# Side-chain changes in a minibinder against head decoration protein

This site on the bacterial head decoration protein posed a mixed chemical problem. Its loops presented acidic side chains and backbone groups available for hydrogen bonding, close beside nonpolar surface that extended onto a helix. A binder had to cover the nonpolar parts while giving polar groups partners to replace the water they lost.

Target sequence: MINAINCIYTDATLRIATKGTVKAGTVLGEITAANVLAPYKSDAEDGSEIPSYILVNDVENTTDSSLDVQNVRVIACGQVDGDALVFAKSGDTVDVIKTTLKNNGILVMNVQKGIGD

Starting 71-residue minibinder: SNPAEALIRSIRESFAQAPPGDPEALIEVLRNHRKEYKALKKAGKLSDSDKSDILNAMNEVQKEAKRLRSQ

Predicted complex (target, then binder):
Amino acid sequence: MINAINCIYTDATLRIATKGTVKAGTVLGEITAANVLAPYKSDAEDGSEIPSYILVNDVENTTDSSLDVQNVRVIACGQVDGDALVFAKSGDTVDVIKTTLKNNGILVMNVQKGIGD
Amino acid sequence: SNPAEALIRSIRESFAQAPPGDPEALIEVLRNHRKEYKALKKAGKLSDSDKSDILNAMNEVQKEAKRLRSQ
């Protein structure tokens, strides 16, 4: 569940590379050459290694190939619960990306185990 | 200077030298530095603070490229 307040939402195209569901709360980046969003992964090389949006609703690719899903609602600015964030790549953490999200207008709140952050 | 500081300096210098108003030049800056960033991560040379600082530098280039595309 996304716990978000004071949010500005926008619609974007989300590329889902394989069959499956990208869950609400997933951190997203932009594939810069294609001007579409994809799940943030720290090891990406296409621009989606730079986090910039949060997914609002579950989005499914039901096909056996890459699918660009149009009109996907995302958080562009706002305050989000860090515990509600979802990472597509195992081992990725909020601590590495929270300052970049803040510089994109998304303040991460209630980060687990942090004091003074 | 350490590898993270060198990469950040290279990103910022390349950003400053890119032709004004050219989003494709900025995308090329990102492409060139993304490979080095991944190599440094794989080599185990970056702390979490280093990764955050490099991401911030790349994010500034990406934001400008995005701004120019939307004009």

All complexes were modeled, so both the structures and the binding outcomes drawn from them were predictions, not measurements. The binder met the target with its second and third helices. Each round changed the current lead, initially the starting design, and was judged against it.

## Asparagine in place of Arg34, aspartate in place of Lys63, arginine in place of Lys66

The first round changed binder Arg34, which engaged target Glu45 and Glu49; Lys63, which hydrogen-bonded to the target's Asn103 backbone; and Lys66, which paired with target Glu30 and Tyr53. The result was a large predicted loss. The variant could not be placed reliably. Losing positive charge beside an acidic surface may have hurt, though no single change could be blamed.

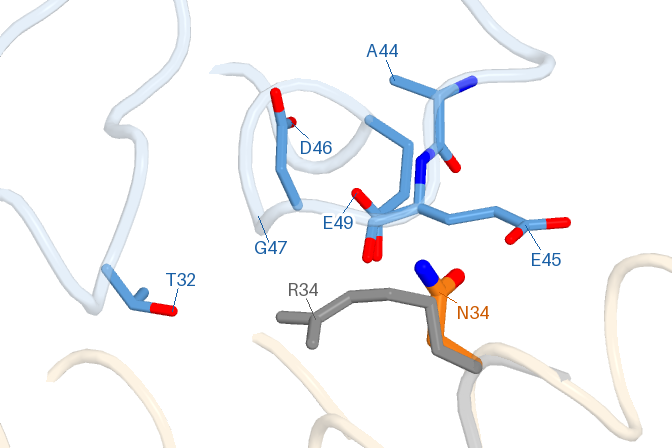
Asparagine (orange) in place of Arg34 (gray), overlaid on the earlier pose, with target Glu45, Glu49 and neighbors in blue. These views use one predicted model apiece and draw its polar contacts as dashes; the text follows the consensus of the predictions, so the two can differ.

## Aspartate in place of Lys63

This round changed only binder Lys63, the partner of the target's Asn103 backbone. Aspartate was predicted to weaken binding. It merely grazed target Asn104, probably because a short carboxylate can neither match lysine's reach nor donate a hydrogen bond to a backbone carbonyl.

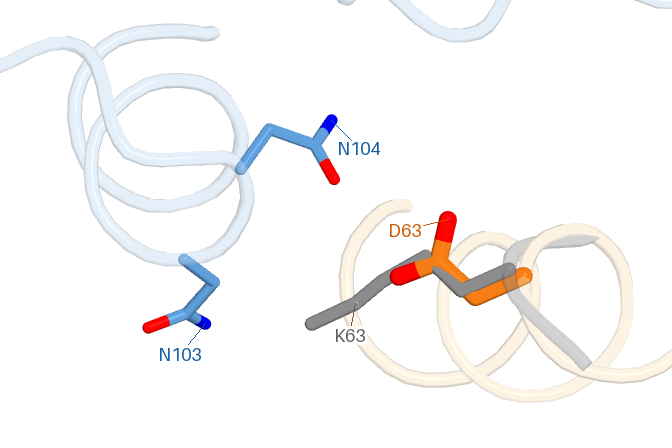
Aspartate in place of Lys63, beside target Asn103 and Asn104.

## Isoleucine in place of Asp48, serine in place of Asn59, tyrosine in place of Gln62

Binder Asp48 rested on target Val96, and Gln62 on target Thr32 and Ile50. Binder Asn59 lay against target Ile50 and Thr100 and hydrogen-bonded to Asn104. The variant was far less likely to bind, by the model. Isoleucine met target Asp95, and tyrosine added a hydrogen bond to target Glu30, but serine scarcely reached asparagine's partners. That retreat was a plausible cause, although it was not tested alone.

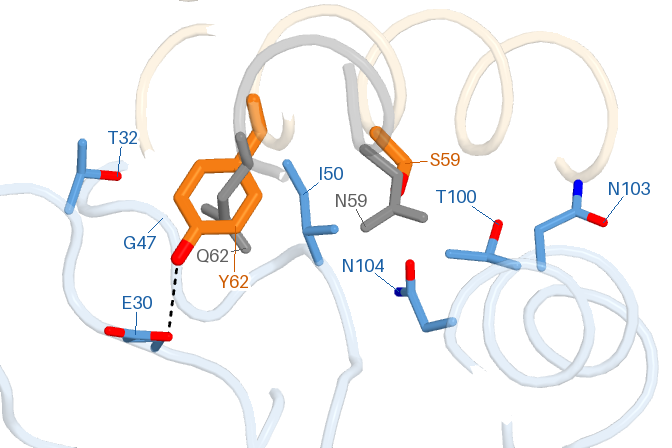
Tyrosine in place of Gln62 and serine in place of Asn59, with target Glu30, Thr32, Ile50, Thr100 and Asn104.

## Arginine in place of Ser52, glutamine in place of Glu60, proline in place of Arg69

Binder Ser52 brushed target Val96, Thr99 and Thr100, Glu60 skimmed target Asn103, and Arg69 hydrogen-bonded to the target's Thr32 backbone. Together the changes were predicted to diminish binding sharply, and no dependable complex emerged. Proline may have disturbed the helix end, or arginine may have crowded the interface.

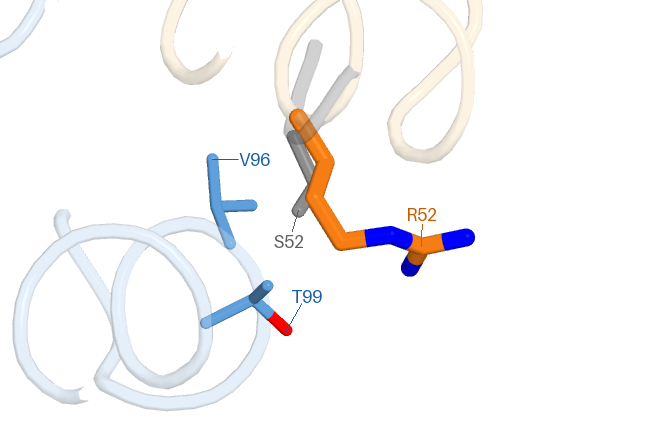
Arginine in place of binder Ser52, near target Val96 and Thr99.

## Phenylalanine in place of Lys41

Binder Lys41 formed a hydrogen bond with the backbone of target Ser42. With phenylalanine there, the design was predicted to bind far worse. The ring leaned on Ser42 without that bond, while binder Lys38 gained target Asp43 and binder Leu55 lost target Ile50. This suggested that the damage spread to nonpolar packing on the neighboring helix.

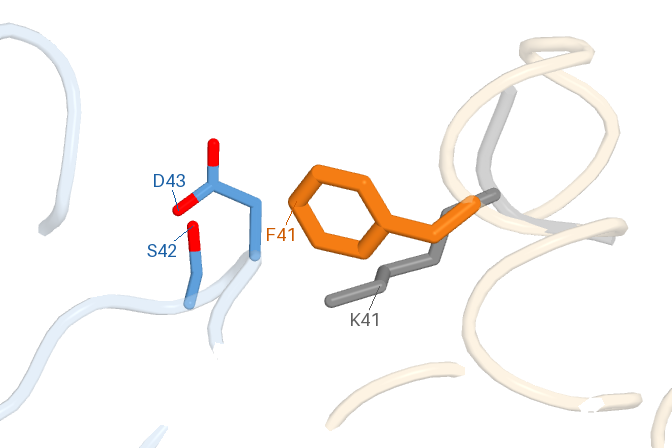
Phenylalanine in place of Lys41, with target Ser42 and Asp43.

## Leucine in place of Asn2, alanine in place of Asn56, arginine in place of Lys66

Binder Asn2 had no lasting target contact, Asn56 hydrogen-bonded to target Asn103, and Lys66 engaged target Glu30 and Tyr53. This round brought a predicted gain, and all three changes entered the current lead. Arginine kept the Glu30 salt bridge, alanine's backbone hydrogen-bonded to target Thr100, and binder Ser52 settled against target Val96. Leucine found no steady partner. Small, helix-favoring alanine may have allowed a closer fit, but the credit could not be divided.

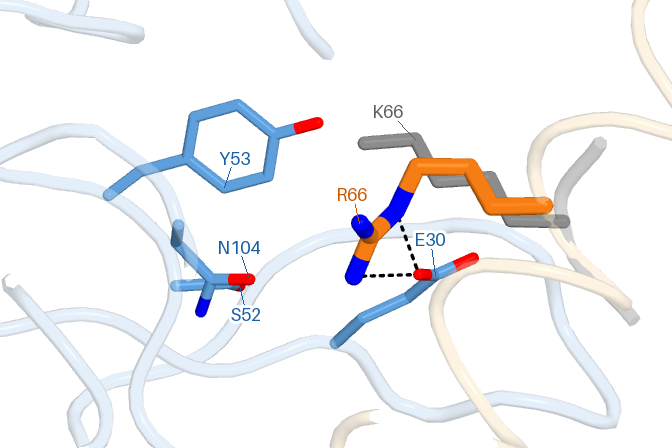
Arginine in place of Lys66, with target Glu30, Ser52, Tyr53 and Asn104.

## Histidine in place of Gln62

Binder Gln62 lay against target Thr32 and Ile50. Histidine was predicted to strengthen binding and was carried forward. It retained those neighbors, added target Glu30 and Gly47, and hydrogen-bonded to Thr32 and the Glu30 backbone. Binder Ile27 also reached target Thr32 and Ala33, although some contacts lapsed, including that of binder Ala56 with target Thr100. A compact polar ring apparently suited a spot that offered both packing and hydrogen bonds.

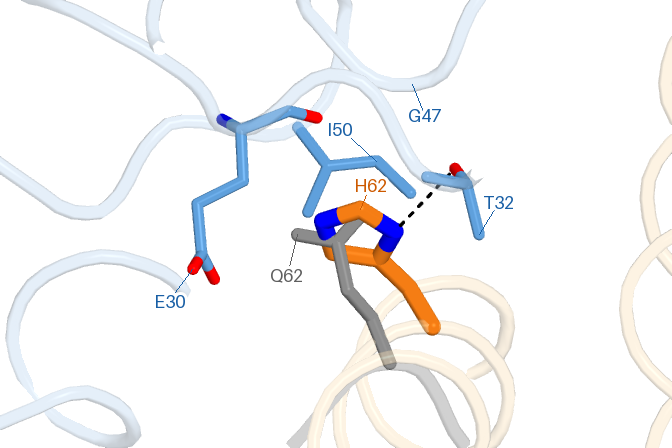
Histidine in place of Gln62, among target Glu30, Thr32, Gly47 and Ile50.

## Glutamate in place of Ile27

Binder Ile27 now touched target Thr32 and Ala33. Glutamate was predicted to boost binding, and this variant became the current lead. The new side chain touched the same residues, while binder Lys38 gained contact with target Asp43. These contacts did not clearly explain the gain.

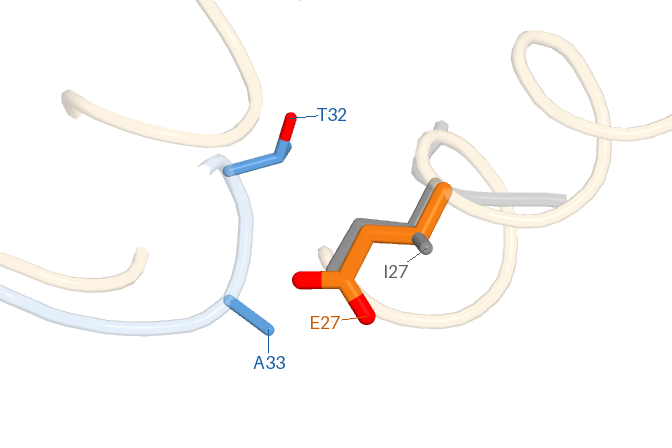
Glutamate in place of Ile27, beside target Thr32 and Ala33.

## Asparagine in place of Asp48

Binder Asp48 rested against target Val96. Asparagine left predicted binding about the same and was not adopted. It kept the Val96 contact, suggesting that the negative charge mattered little here.

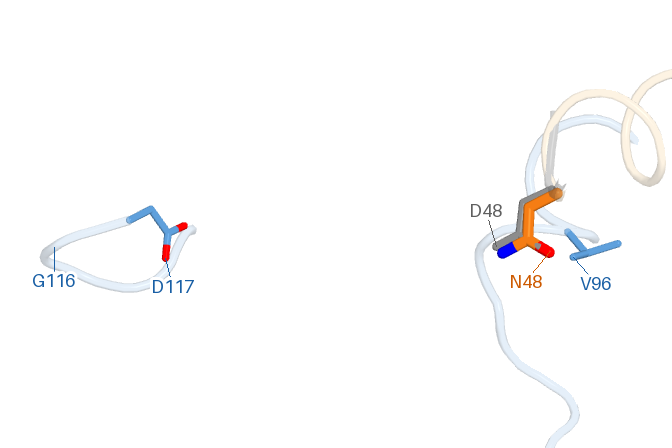
Asparagine in place of Asp48, with target Val96, Gly116 and Asp117.

## Serine in place of Asp48, alanine in place of Leu55, asparagine in place of His62

Binder Asp48 touched target Val96, Leu55 covered target Ile50, Pro51, Ile97 and Thr100, and His62 bonded to target Glu30 and Thr32. A large predicted loss followed, with no trustworthy binding arrangement. Smaller side chains probably left nonpolar surface uncovered, though their separate effects were unknown.

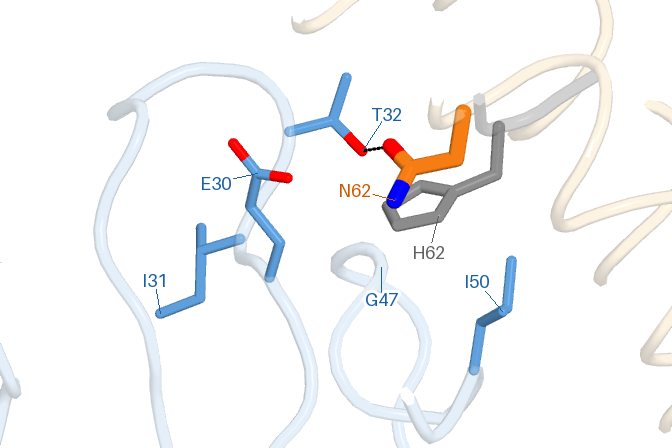
Asparagine in place of His62, with target Glu30, Ile31, Thr32, Gly47 and Ile50.

## Glutamate in place of Arg66

In the current lead, Arg66 formed a salt bridge with target Glu30 and hydrogen bonds with target Asn35 and the Thr32 and Ala34 backbones. Glutamate made the design far less likely to bind, by the model. Its position on the target was unresolved. The reversed charge presumably repelled Glu30 and offered backbone carbonyls no donor.

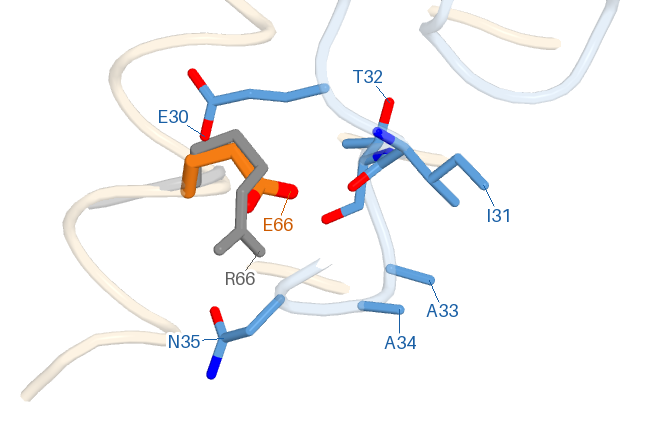
Glutamate in place of Arg66, overlaid on the earlier pose, with target Glu30 through Asn35.

## Serine in place of Arg34

Binder Arg34 bonded to the target's Glu45 backbone and formed a salt bridge with target Glu49. Predicted binding was essentially unchanged with serine, so arginine stayed. Serine touched Glu45 and hydrogen-bonded to Glu49, while binder Leu30 and Lys35 gained target Ile50 and Glu45, respectively. These adjustments may have offset the lost salt bridge and other lapsed contacts.

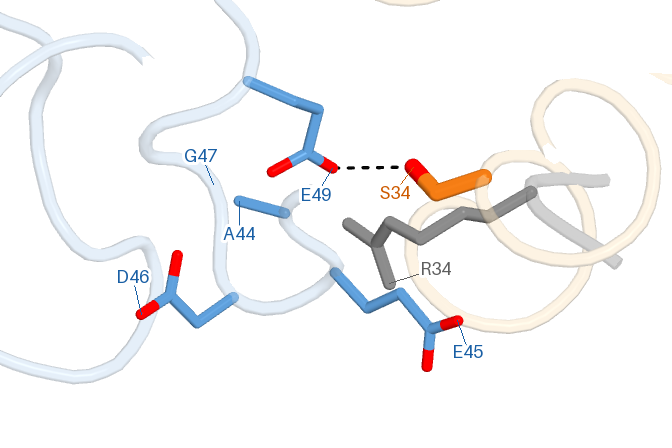
Serine in place of Arg34, along the target loop bearing Glu45 and Glu49.

## Phenylalanine in place of Lys51, lysine in place of Arg66, glutamine in place of Arg69

Binder Lys51 touched target Val96, Arg66 held target Glu30 and the following loop, and Arg69 met target Ala33. The combination was predicted to weaken binding greatly, and it yielded no reliable complex. Lysine preserves charge but may not have reproduced arginine's spread of hydrogen bonds; either other change could also have contributed.

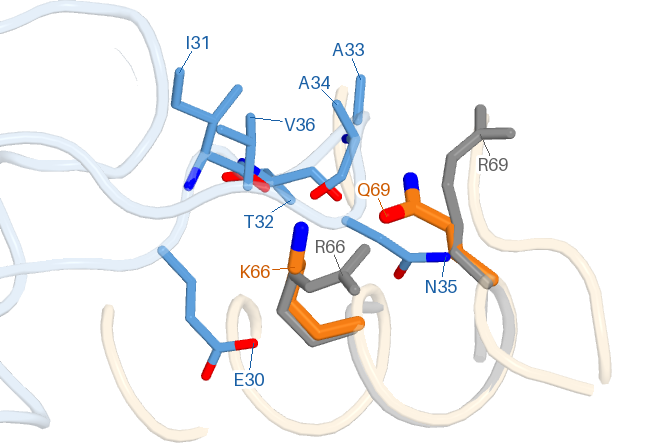
Lysine in place of Arg66 and glutamine in place of Arg69, overlaid on the earlier pose, with target Glu30 through Val36.

## Arginine in place of Leu30

Binder Leu30 sat against target Thr32. Arginine produced a large predicted loss. It formed a salt bridge with target Glu49, but binder Arg34 shifted from target Glu45 to the Ser42 and Ala44 backbones, and binder Glu27 lost target Ala33. The new ion pair apparently did not repay the loss of leucine's fit and the surrounding rearrangement.

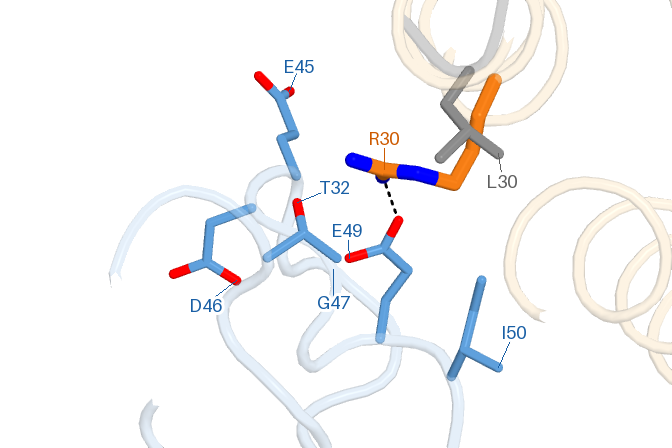
Arginine in place of Leu30, with target Thr32, Glu45, Glu49 and Ile50.

## Tyrosine in place of Arg66

This round returned to binder Arg66, the partner of target Glu30, Thr32, Ala34 and Asn35. The tyrosine variant was predicted to bind worse. Its ring lay along the same stretch and hydrogen-bonded to Asn35, but lacked arginine's salt bridge and backbone bonds. Binder Lys63 paired with Glu30 instead, while binder Leu55 lost target Ile97 and Thr100. The new contacts seemed to compensate only partly.

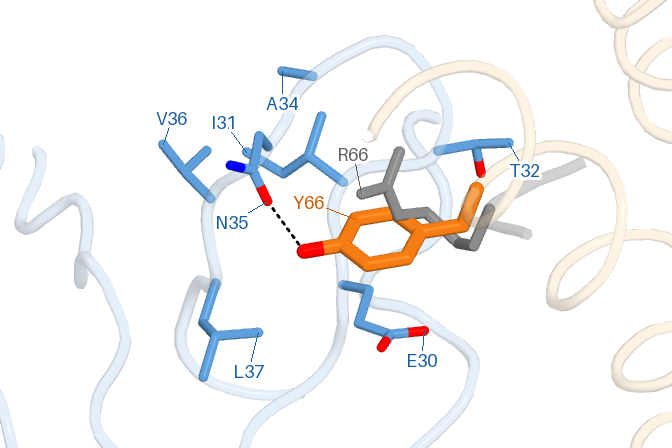
Tyrosine in place of Arg66, with target Glu30, Ile31, Thr32 and Asn35.

## Histidine in place of Lys41, methionine in place of Arg66, lysine in place of Arg69

Binder Lys41 by now only skimmed target Ser42, while Arg66 engaged target Glu30 and the adjoining loop, and Arg69 touched target Ala33. The changes were predicted to diminish binding severely. No convincing placement was found. Methionine's inability to supply arginine's charge or hydrogen bonds was a likely contributor, though not an isolated one.

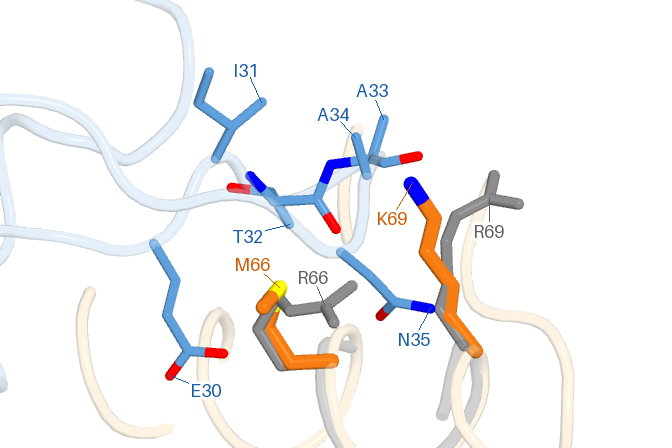
Methionine in place of Arg66 and lysine in place of Arg69, overlaid on the earlier pose, with target Glu30 through Asn35.

## Glutamine in place of Lys63

Binder Lys63 had only glancing contact with target Asn103 and Asn104. Glutamine gave neither a clear predicted gain nor a loss and was not kept. It brushed target Glu30, Ser52 and Asn104, while binder Lys38 lost contacts with target Asp43 and Glu45. Positive charge thus seemed dispensable at position 63, and aspartate's earlier penalty may have reflected its negative charge or shorter reach.

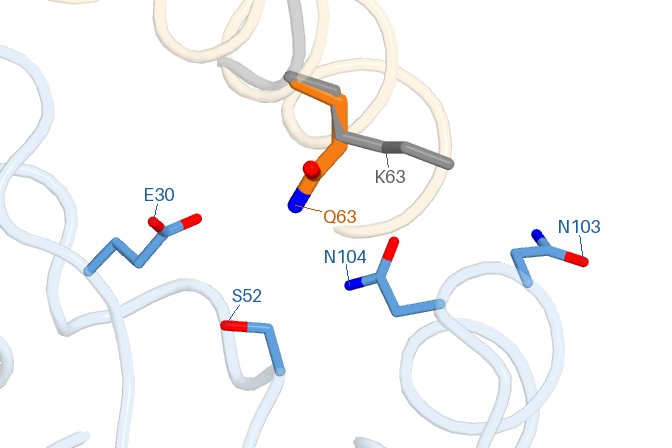
Glutamine in place of Lys63, with target Glu30, Ser52, Asn103 and Asn104.

## What the predictions favored

The best design came from the eighth round and carried Leu2, Glu27, Ala56, His62 and Arg66. It had a confidently modeled interface and was predicted to bind far better than the start.

Final sequence: SLPAEALIRSIRESFAQAPPGDPEALEEVLRNHRKEYKALKKAGKLSDSDKSDILAAMNEVHKEARRLRSQ

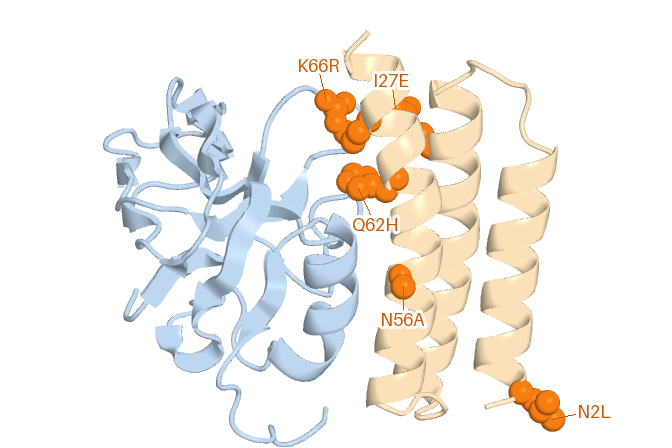
The final complex, with the target pale blue, the binder pale orange and side chains differing from the start as orange spheres.

The binder's third helix carried most of the modeled interface. The predictions favored arginine at 66, pairing with target Glu30 while donating hydrogen bonds to the adjoining loop, and histidine at 62, combining packing with polar bonds around target Thr32. Binder Leu55 supplied nonpolar bulk over target Ile50 and Ile97, and binder Asn59 an amide reaching target Asn104, although these two were changed only alongside others. Alanine at 56 likewise had support only in combination.

On the binder's second helix, the predictions preferred glutamate to isoleucine at 27, leucine to arginine at 30, and lysine to phenylalanine at 41. Binder Arg34 and Lys38 faced the target's acidic loop, yet serine was tolerated at 34, as were neutral amides at binder positions 48 and 63. The predictions disfavored acidic residues at 63 and 66, tyrosine at 66, and combinations that shrank the central side chains or put proline at 69. Despite the target's acidity, positive charge appeared useful only where the side chain also fitted its surroundings.